Researcher: The surface in question lies on a DUF2007 domain-containing protein from a member of the Spirochaetota. The binder, a nanobody, covers one face of a helix, which mixes greasy and polar side chains, and the strand beside it, whose backbone can pair with a binder loop. Both chains are numbered sequentially from their first residue, so the nanobody numbers follow no antibody scheme.

Target sequence: MKTIYSSAFQDDAVVLLSLLHSAGIEGAIMADKMHSMNPLFSFSSMGFDIIVPDEAEEDALALAKDYRERKIKNHP

Starting nanobody: QVQLVESGGGLVQAGGSLRLSCAASRRLDSSYDMAWFRQAPGKEREFVAKIEGEDGSTTYGDSVKGRFTISRDKGKNTVYLQMDSLKPEDTAVYYCAALEPPRFYGPRIIRVYWGQGTQVTVSS

What holds the two together at the outset?

Modeller: In the model, the nanobody's framework sits on the helix. Its Phe37 rests against target Asp11, Val14 and Val15, Phe47 meets Asp11, Trp114 covers Val14 and Ser18, and Glu44 forms a salt bridge with target Arg70. From CDR2, Lys50 hydrogen-bonds to Gln10. The long CDR3 does the rest: Leu99 touches Gln10, Val112 reaches Val14 and Leu17, and Arg108 and Ile110 pair backbone to backbone with target Ala31 and Ile29. Structures and outcomes alike are computed from modelled interfaces; nothing here is measured at the bench.

Researcher: The starting design is the current lead, then. Arg108Leu + Ile110Thr: keep or toss, binding-wise?

Modeller: Toss; binding is predicted to worsen. Both binder residues pair with the target strand, and Ile110 also nestles against target Ile29, Ala31 and Phe48. The variant's own contacts can't be placed reliably. Threonine is smaller and more polar than isoleucine, which probably suits that greasy pocket less, but the two swaps can't be separated.

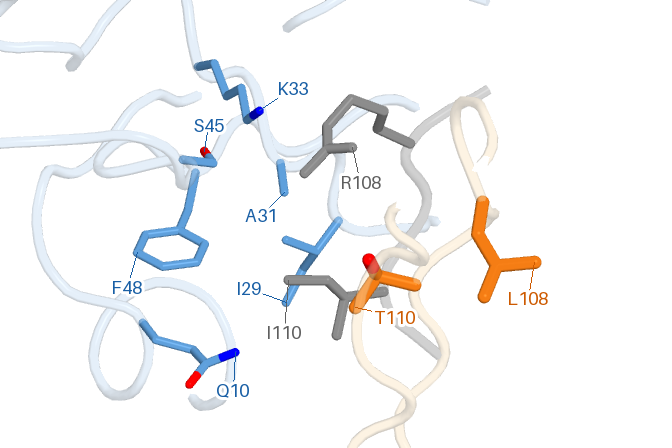
Arg108Leu + Ile110Thr near target Ile29, Ala31 and Phe48, with the old side chains gray, the new ones orange and the target's residues blue. Dashes in these pictures mark polar contacts in a single prediction; the text counts only contacts that most of the models share.

Researcher: Classify the effect of Lys50Ser + Ile109Arg on binding to the target: increased, decreased or unchanged?

Modeller: Decreased, by prediction. Lys50 gives the lead its hydrogen bond to target Gln10, while Ile109 only grazes Ala28, Ile29 and Met30. Serine is probably too short to replace lysine's reach, though the new contacts are unresolved and the arginine may share the blame.

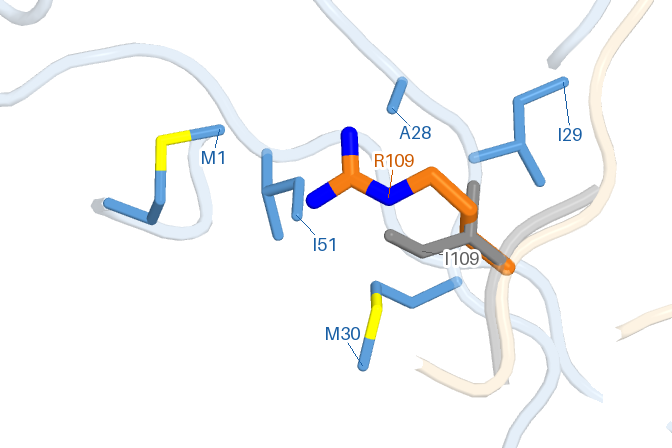
Ile109Arg beside target Ala28, Ile29, Met30 and Ile51.

Researcher: Relative to the current lead, would Leu99Glu be expected to raise or lower binding?

Modeller: Lower it, most likely. Leu99 lies against target Gln10 in the lead, and the model gives no dependable picture of what glutamate does there. A plausible reason is that a charged side chain gives up the greasy contact leucine makes.

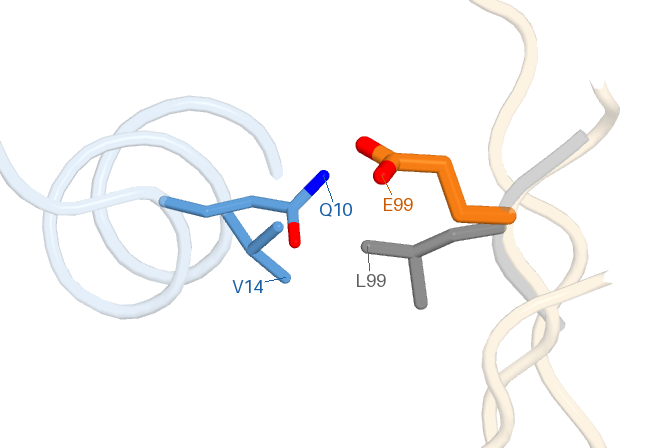
Leu99Glu near target Gln10 and Val14.

Researcher: How should the Arg108Met + Ile109Leu variant rank against the current lead?

Modeller: Below it, on the predictions. Arg108 starts with its backbone pairing and a contact on target Ala31, and Ile109 with a light touch on the neighbouring strand. Both replacements are greasy, yet neither settles into contacts that can be trusted, so the loss goes unexplained and belongs to the pair.

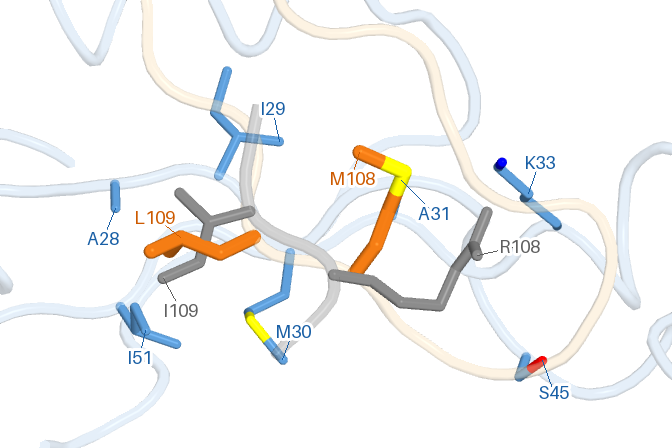
Arg108Met + Ile109Leu facing target Ile29, Met30 and Ala31.

Researcher: Would Ile110Leu help or hurt the interaction?

Modeller: Neither, really; predicted binding stays about level, so the lead doesn't change. Ile110 is the residue held by target Ile29, Ala31 and Phe48. Leucine's exact contacts are uncertain, but it is as greasy as isoleucine and much the same size, which may be why the swap is tolerated.

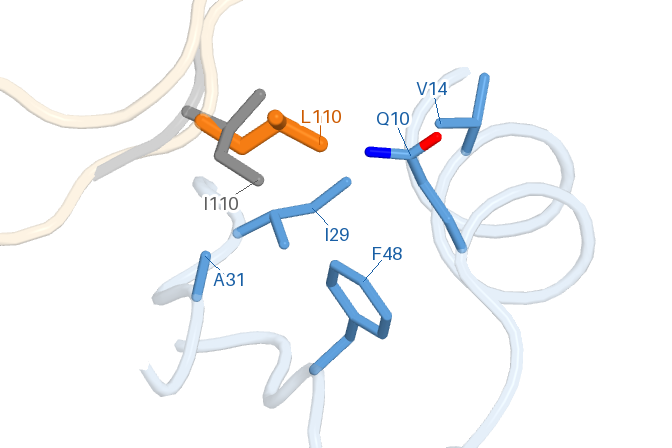
Ile110Leu among target Ile29, Ala31 and Phe48.

Researcher: On to the tip of CDR3. Does Pro107Phe make the binder stick better to the target?

Modeller: No, it is predicted to make binding worse. Pro107 merely brushes target Met30, so little contact is at stake, and phenylalanine's placement is too unsure to interpret. The contacts give no reason for the drop.

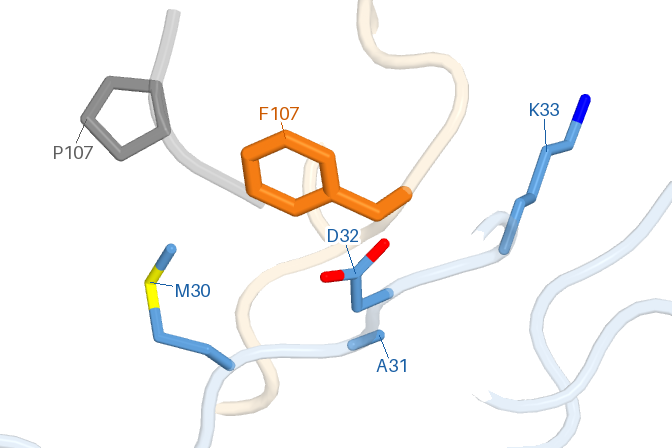
Pro107Phe near target Met30, Ala31 and Asp32.

Researcher: Lys50Arg + Ile110Val: keep or toss?

Modeller: Toss; the prediction is weaker binding. Lysine's hydrogen bond to target Gln10 and isoleucine's contacts with Ile29, Ala31 and Phe48 are both in play, and neither new side chain has a reliable position. Arginine keeps the positive charge and valine stays greasy, so the broad chemistry is preserved. Valine's smaller size may leave the pocket less well filled, but the pair doesn't show which swap costs more.

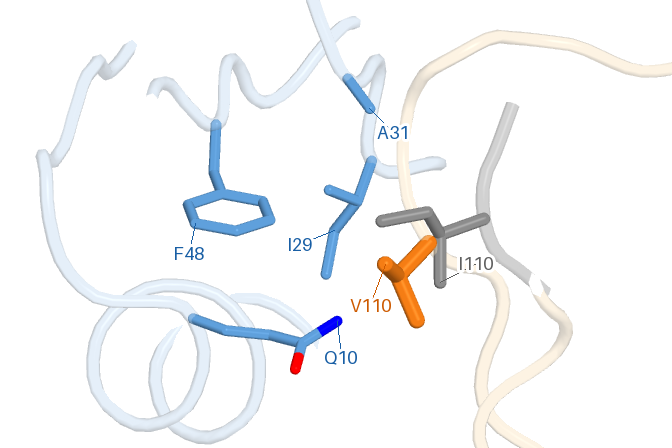
Ile110Val beside target Ile29, Ala31 and Phe48.

Researcher: Glutamate has been tried at 99. How would you classify the effect of the opposite charge, Leu99Lys: increased, decreased or unchanged?

Modeller: Decreased, again by prediction. Leucine's contact with target Gln10 is what the swap puts at risk, and lysine's own contacts remain unclear. Since either charge lowers the ranking, the likelier problem is charge itself in a spot where leucine is greasy, not its sign.

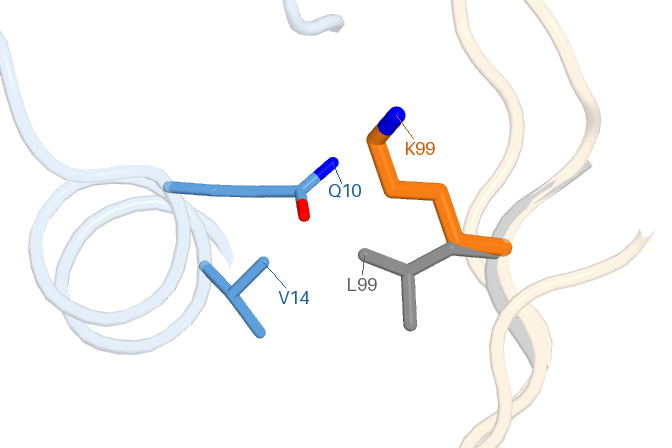
Leu99Lys near target Gln10 and Val14.

Researcher: Would Pro107Val be expected to raise or lower binding relative to the current lead?

Modeller: Lower it, most likely. Proline's slight touch on target Met30 is all there is to lose, and valine's contacts can't be read with confidence. Like phenylalanine, valine is greasy and does worse here, but the contacts don't say why.

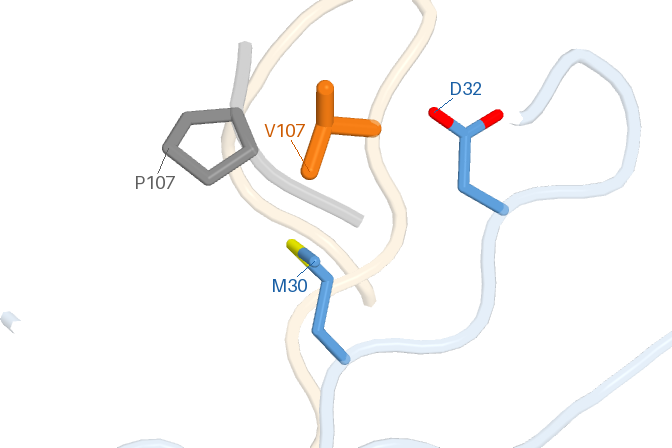
Pro107Val near target Met30 and Asp32.

Researcher: Where does the Leu99Phe + Arg111His variant rank against the current lead?

Modeller: Below it, as predicted. Leu99 meets target Gln10, whereas Arg111 has no lasting contact with the target. Phenylalanine stays greasy but is bulkier, which may fit less well beside Gln10. That is tentative, because the model doesn't fix the new contacts and the histidine could matter too.

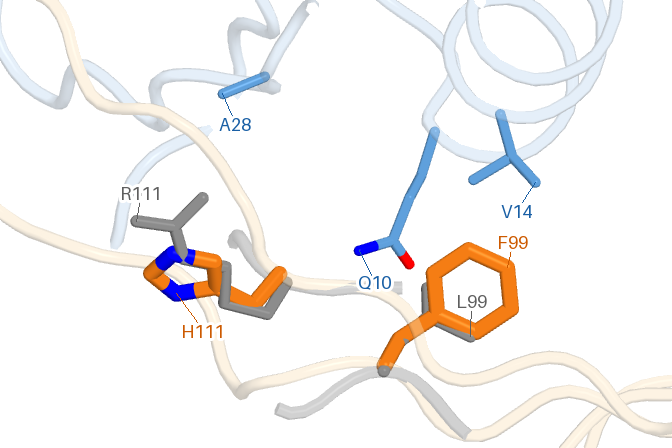
Leu99Phe + Arg111His near target Gln10, Val14 and Ala28.

Researcher: Would Ile110Lys help or hurt?

Modeller: Hurt, according to the predictions. This is a lone swap, so the loss belongs to position 110. Isoleucine sits against target Ile29, Ala31 and Phe48, and a charged lysine is probably poorly matched to such greasy company, although its actual placement is unsettled.

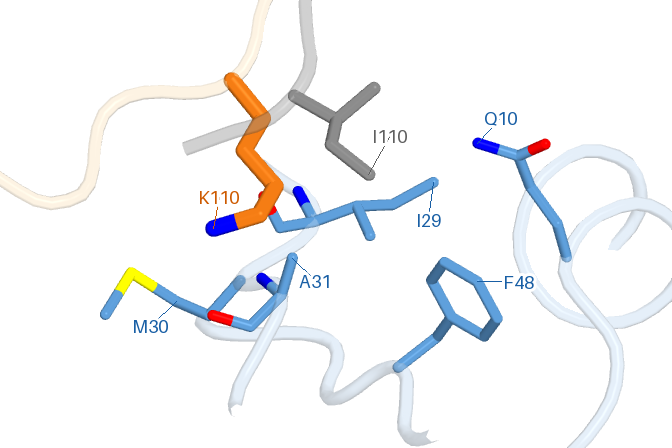
Ile110Lys among target Ile29, Met30, Ala31 and Phe48.

Researcher: Back to 108, this time alone. Does Arg108Tyr make the binder stick better?

Modeller: Yes, it is predicted to improve binding, and Tyr108 is carried into the current lead. The backbone pairing with target Ala31 survives, though the side chain's contact there doesn't. Elsewhere, binder Glu44 now touches target Tyr67 and Pro102 reaches Lys33 and Phe48, while Lys50 loses its hydrogen bond to Gln10, Val112 lets go of Leu17 and Trp114 of Ser18. That mixed tally doesn't explain the gain.

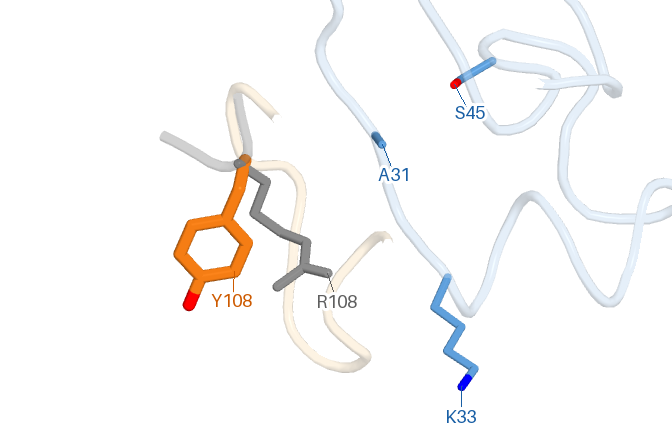
Arg108Tyr near target Ala31, Lys33 and Ser45.

Researcher: With Tyr108 in place, Asp33Met + Arg103Tyr: keep or toss?

Modeller: Toss; binding is predicted to be far worse. Asp33, in CDR1, just skims target Gln10, and Arg103 pairs backbone to backbone with target Lys33. Neither replacement has contacts worth trusting, so the size of the loss is unexplained and can't be assigned to one swap.

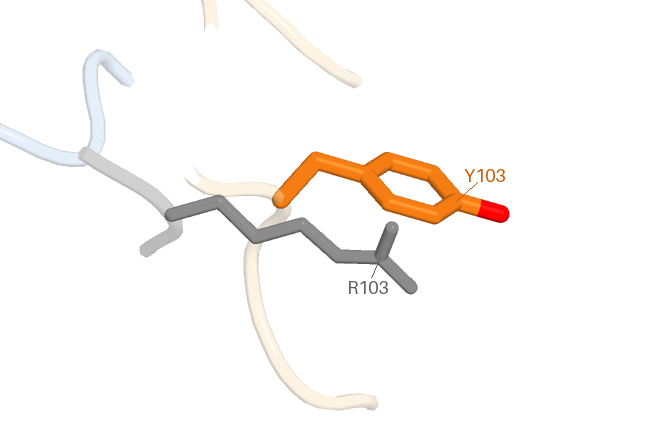
Arg103Tyr, with no target residue close enough to be drawn.

Researcher: Classify Pro102Phe + Pro107His against the Tyr108 lead: increased, decreased or unchanged binding?

Modeller: Increased, by prediction, so both swaps join the current lead. Pro102 had touched target Ala31, Lys33 and Phe48; Phe102 holds on to nothing steadily. His107, by contrast, keeps Met30 and adds contact and a hydrogen bond with target Asp32. A polar histidine plausibly suits that acidic residue. Lys50 also regains its bond to Gln10, Val112 its contact with Leu17 and Trp114 its contact with Ser18, while Arg103 loses its pairing with Lys33. The gain still belongs to the pair.

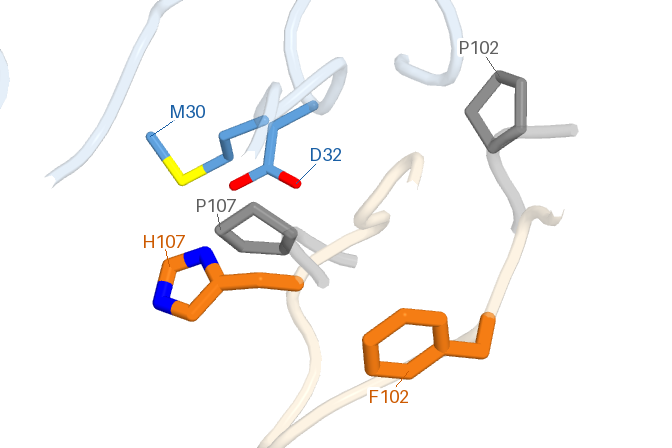
Pro102Phe + Pro107His near target Met30 and Asp32.

Researcher: Now the lead carries Phe102, His107 and Tyr108. Would Tyr108Arg + Ile109Val raise or lower binding?

Modeller: Lower it, most likely. Tyr108 now lies against target Ala31 and His35, and its backbone bonds to both Ala31 and Asp32. Arginine keeps only the backbone pairing with Ala31. Valine, smaller than isoleucine, slips from a firm contact on Met30 to a glancing one. Lost contact at both positions probably contributes, in shares that can't be told apart.

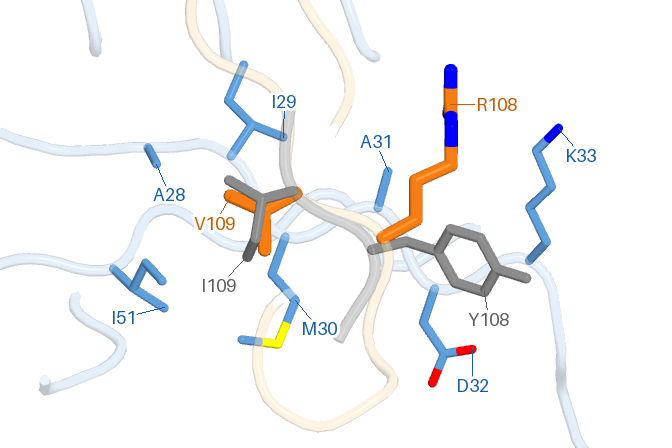
Tyr108Arg + Ile109Val near target Met30, Ala31 and Asp32.

Researcher: How should the His107Asn variant rank against that same lead?

Modeller: Below it, by prediction. Asparagine still touches target Met30 but loses both the contact and the hydrogen bond to Asp32. It is polar too, so its shorter side chain may be the trouble. Because this swap stands alone, it supports histidine at 107 in this setting.

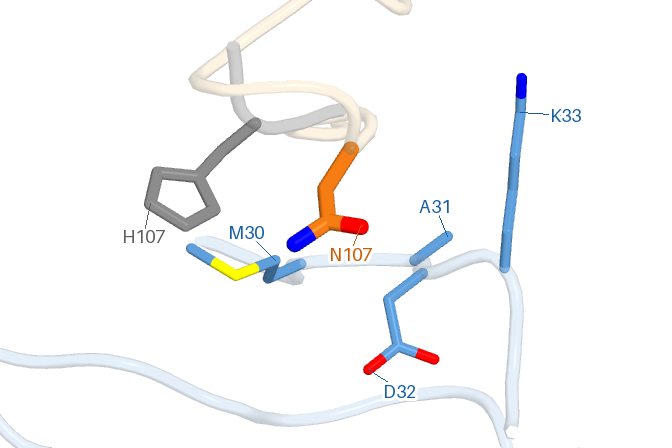
His107Asn near target Met30, Ala31 and Asp32.

Researcher: Would Leu99Ile + Ile109Gln help or hurt?

Modeller: Hurt, on the predictions, even though the contacts look respectable. Ile99 sits more firmly on target Gln10 than Leu99 does in this lead, and Gln109 still meets Met30. Tyr108 gains Asp32 and Ile110 gains Gln10; only Val112's hold on Leu17 goes. A polar glutamine may be less at home beside Met30, but the contact list doesn't settle it.

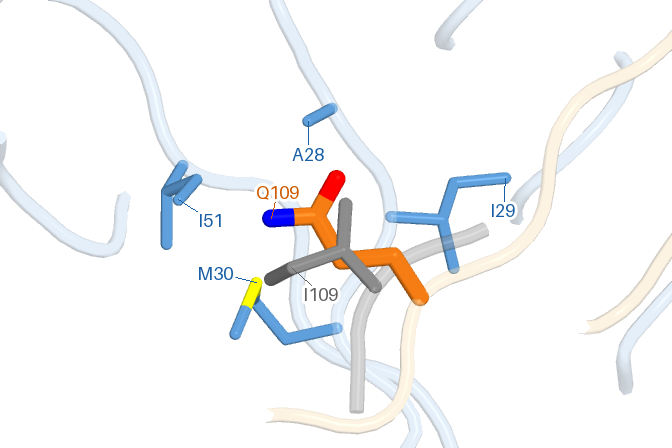
Ile109Gln near target Ala28, Ile29, Met30 and Ile51.

Researcher: Does Pro101His make the binder stick better to the target?

Modeller: Yes, and by a large margin in the predictions; His101 enters the current lead. The contacts offer little explanation. Pro101 has no steady partner on the target, His101 only skims Gln10, and Ile110 even gives up its contact with Ala31. The benefit is best treated as a computed result without a known cause.

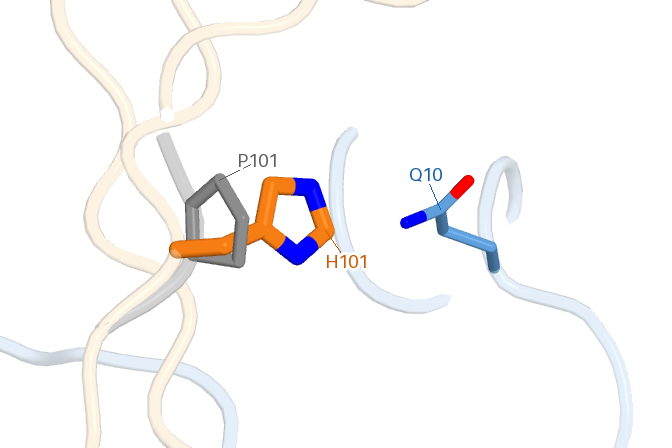
Pro101His near target Gln10.

Researcher: With His101 included, Tyr108Trp: keep or toss?

Modeller: Toss; predicted binding worsens. Tryptophan reproduces every listed tyrosine contact, with target Ala31, Asp32 and His35, and Ile110 even recovers Ala31. The contacts therefore don't account for the drop. Being aromatic is evidently not enough at 108.

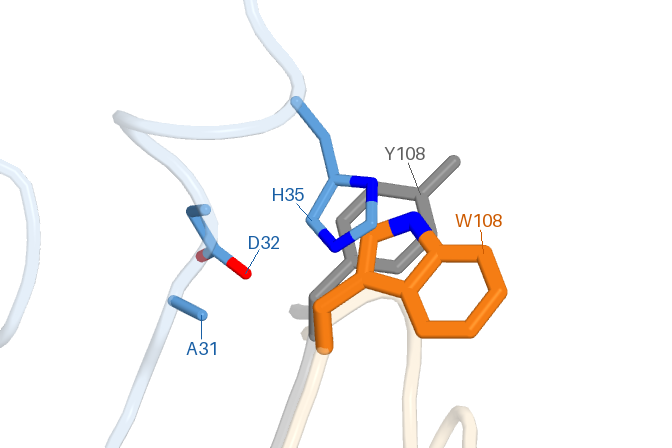
Tyr108Trp near target Ala31, Asp32 and His35.

Researcher: Which design stands at the end, and how does it compare with the start?

Modeller: The lead carrying Pro101His, Pro102Phe, Pro107His and Arg108Tyr. It is predicted to bind far better than the starting design, with moderate confidence in its modelled interface.

Final nanobody: QVQLVESGGGLVQAGGSLRLSCAASRRLDSSYDMAWFRQAPGKEREFVAKIEGEDGSTTYGDSVKGRFTISRDKGKNTVYLQMDSLKPEDTAVYYCAALEHFRFYGHYIIRVYWGQGTQVTVSS

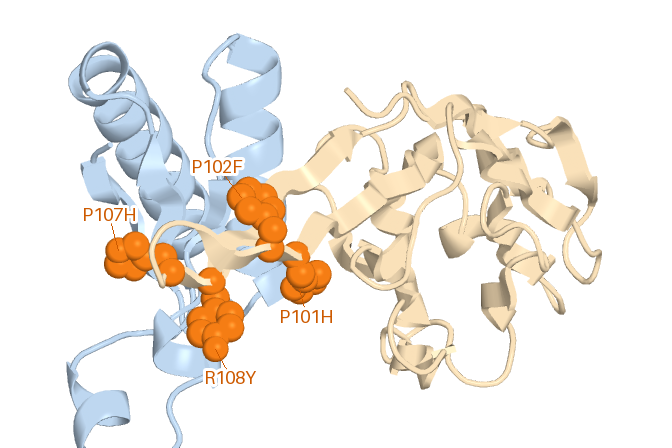
The whole final complex, with the target pale blue, the binder pale orange and the side chains that differ from the start shown as orange spheres.

Researcher: So what does this target want from a binder?

Modeller: The predictions favor a greasy framework patch over the helix, with Phe37, Arg45, Val112 and Trp114 around target Val14 and Val15, plus Glu44 opposite Arg70. Those positions were never varied, so their importance is read from contacts alone. Lys50 bonds to Gln10, and both of its replacements accompany losses, but always alongside a second swap.

Along the strand, position 110 wants a greasy side chain of isoleucine's or leucine's size; lysine is a clear thing to avoid. Isoleucine is the safe choice at 109, where every alternative falls short, though never tested alone. Position 108 favors tyrosine over arginine and tryptophan, and 107 favors histidine, which can reach Asp32, over asparagine. At 99, keep leucine and avoid either charge. Histidine at 101 is strongly favored for reasons the contacts don't reveal, while phenylalanine at 102 has been seen only together with His107, so its own worth remains open.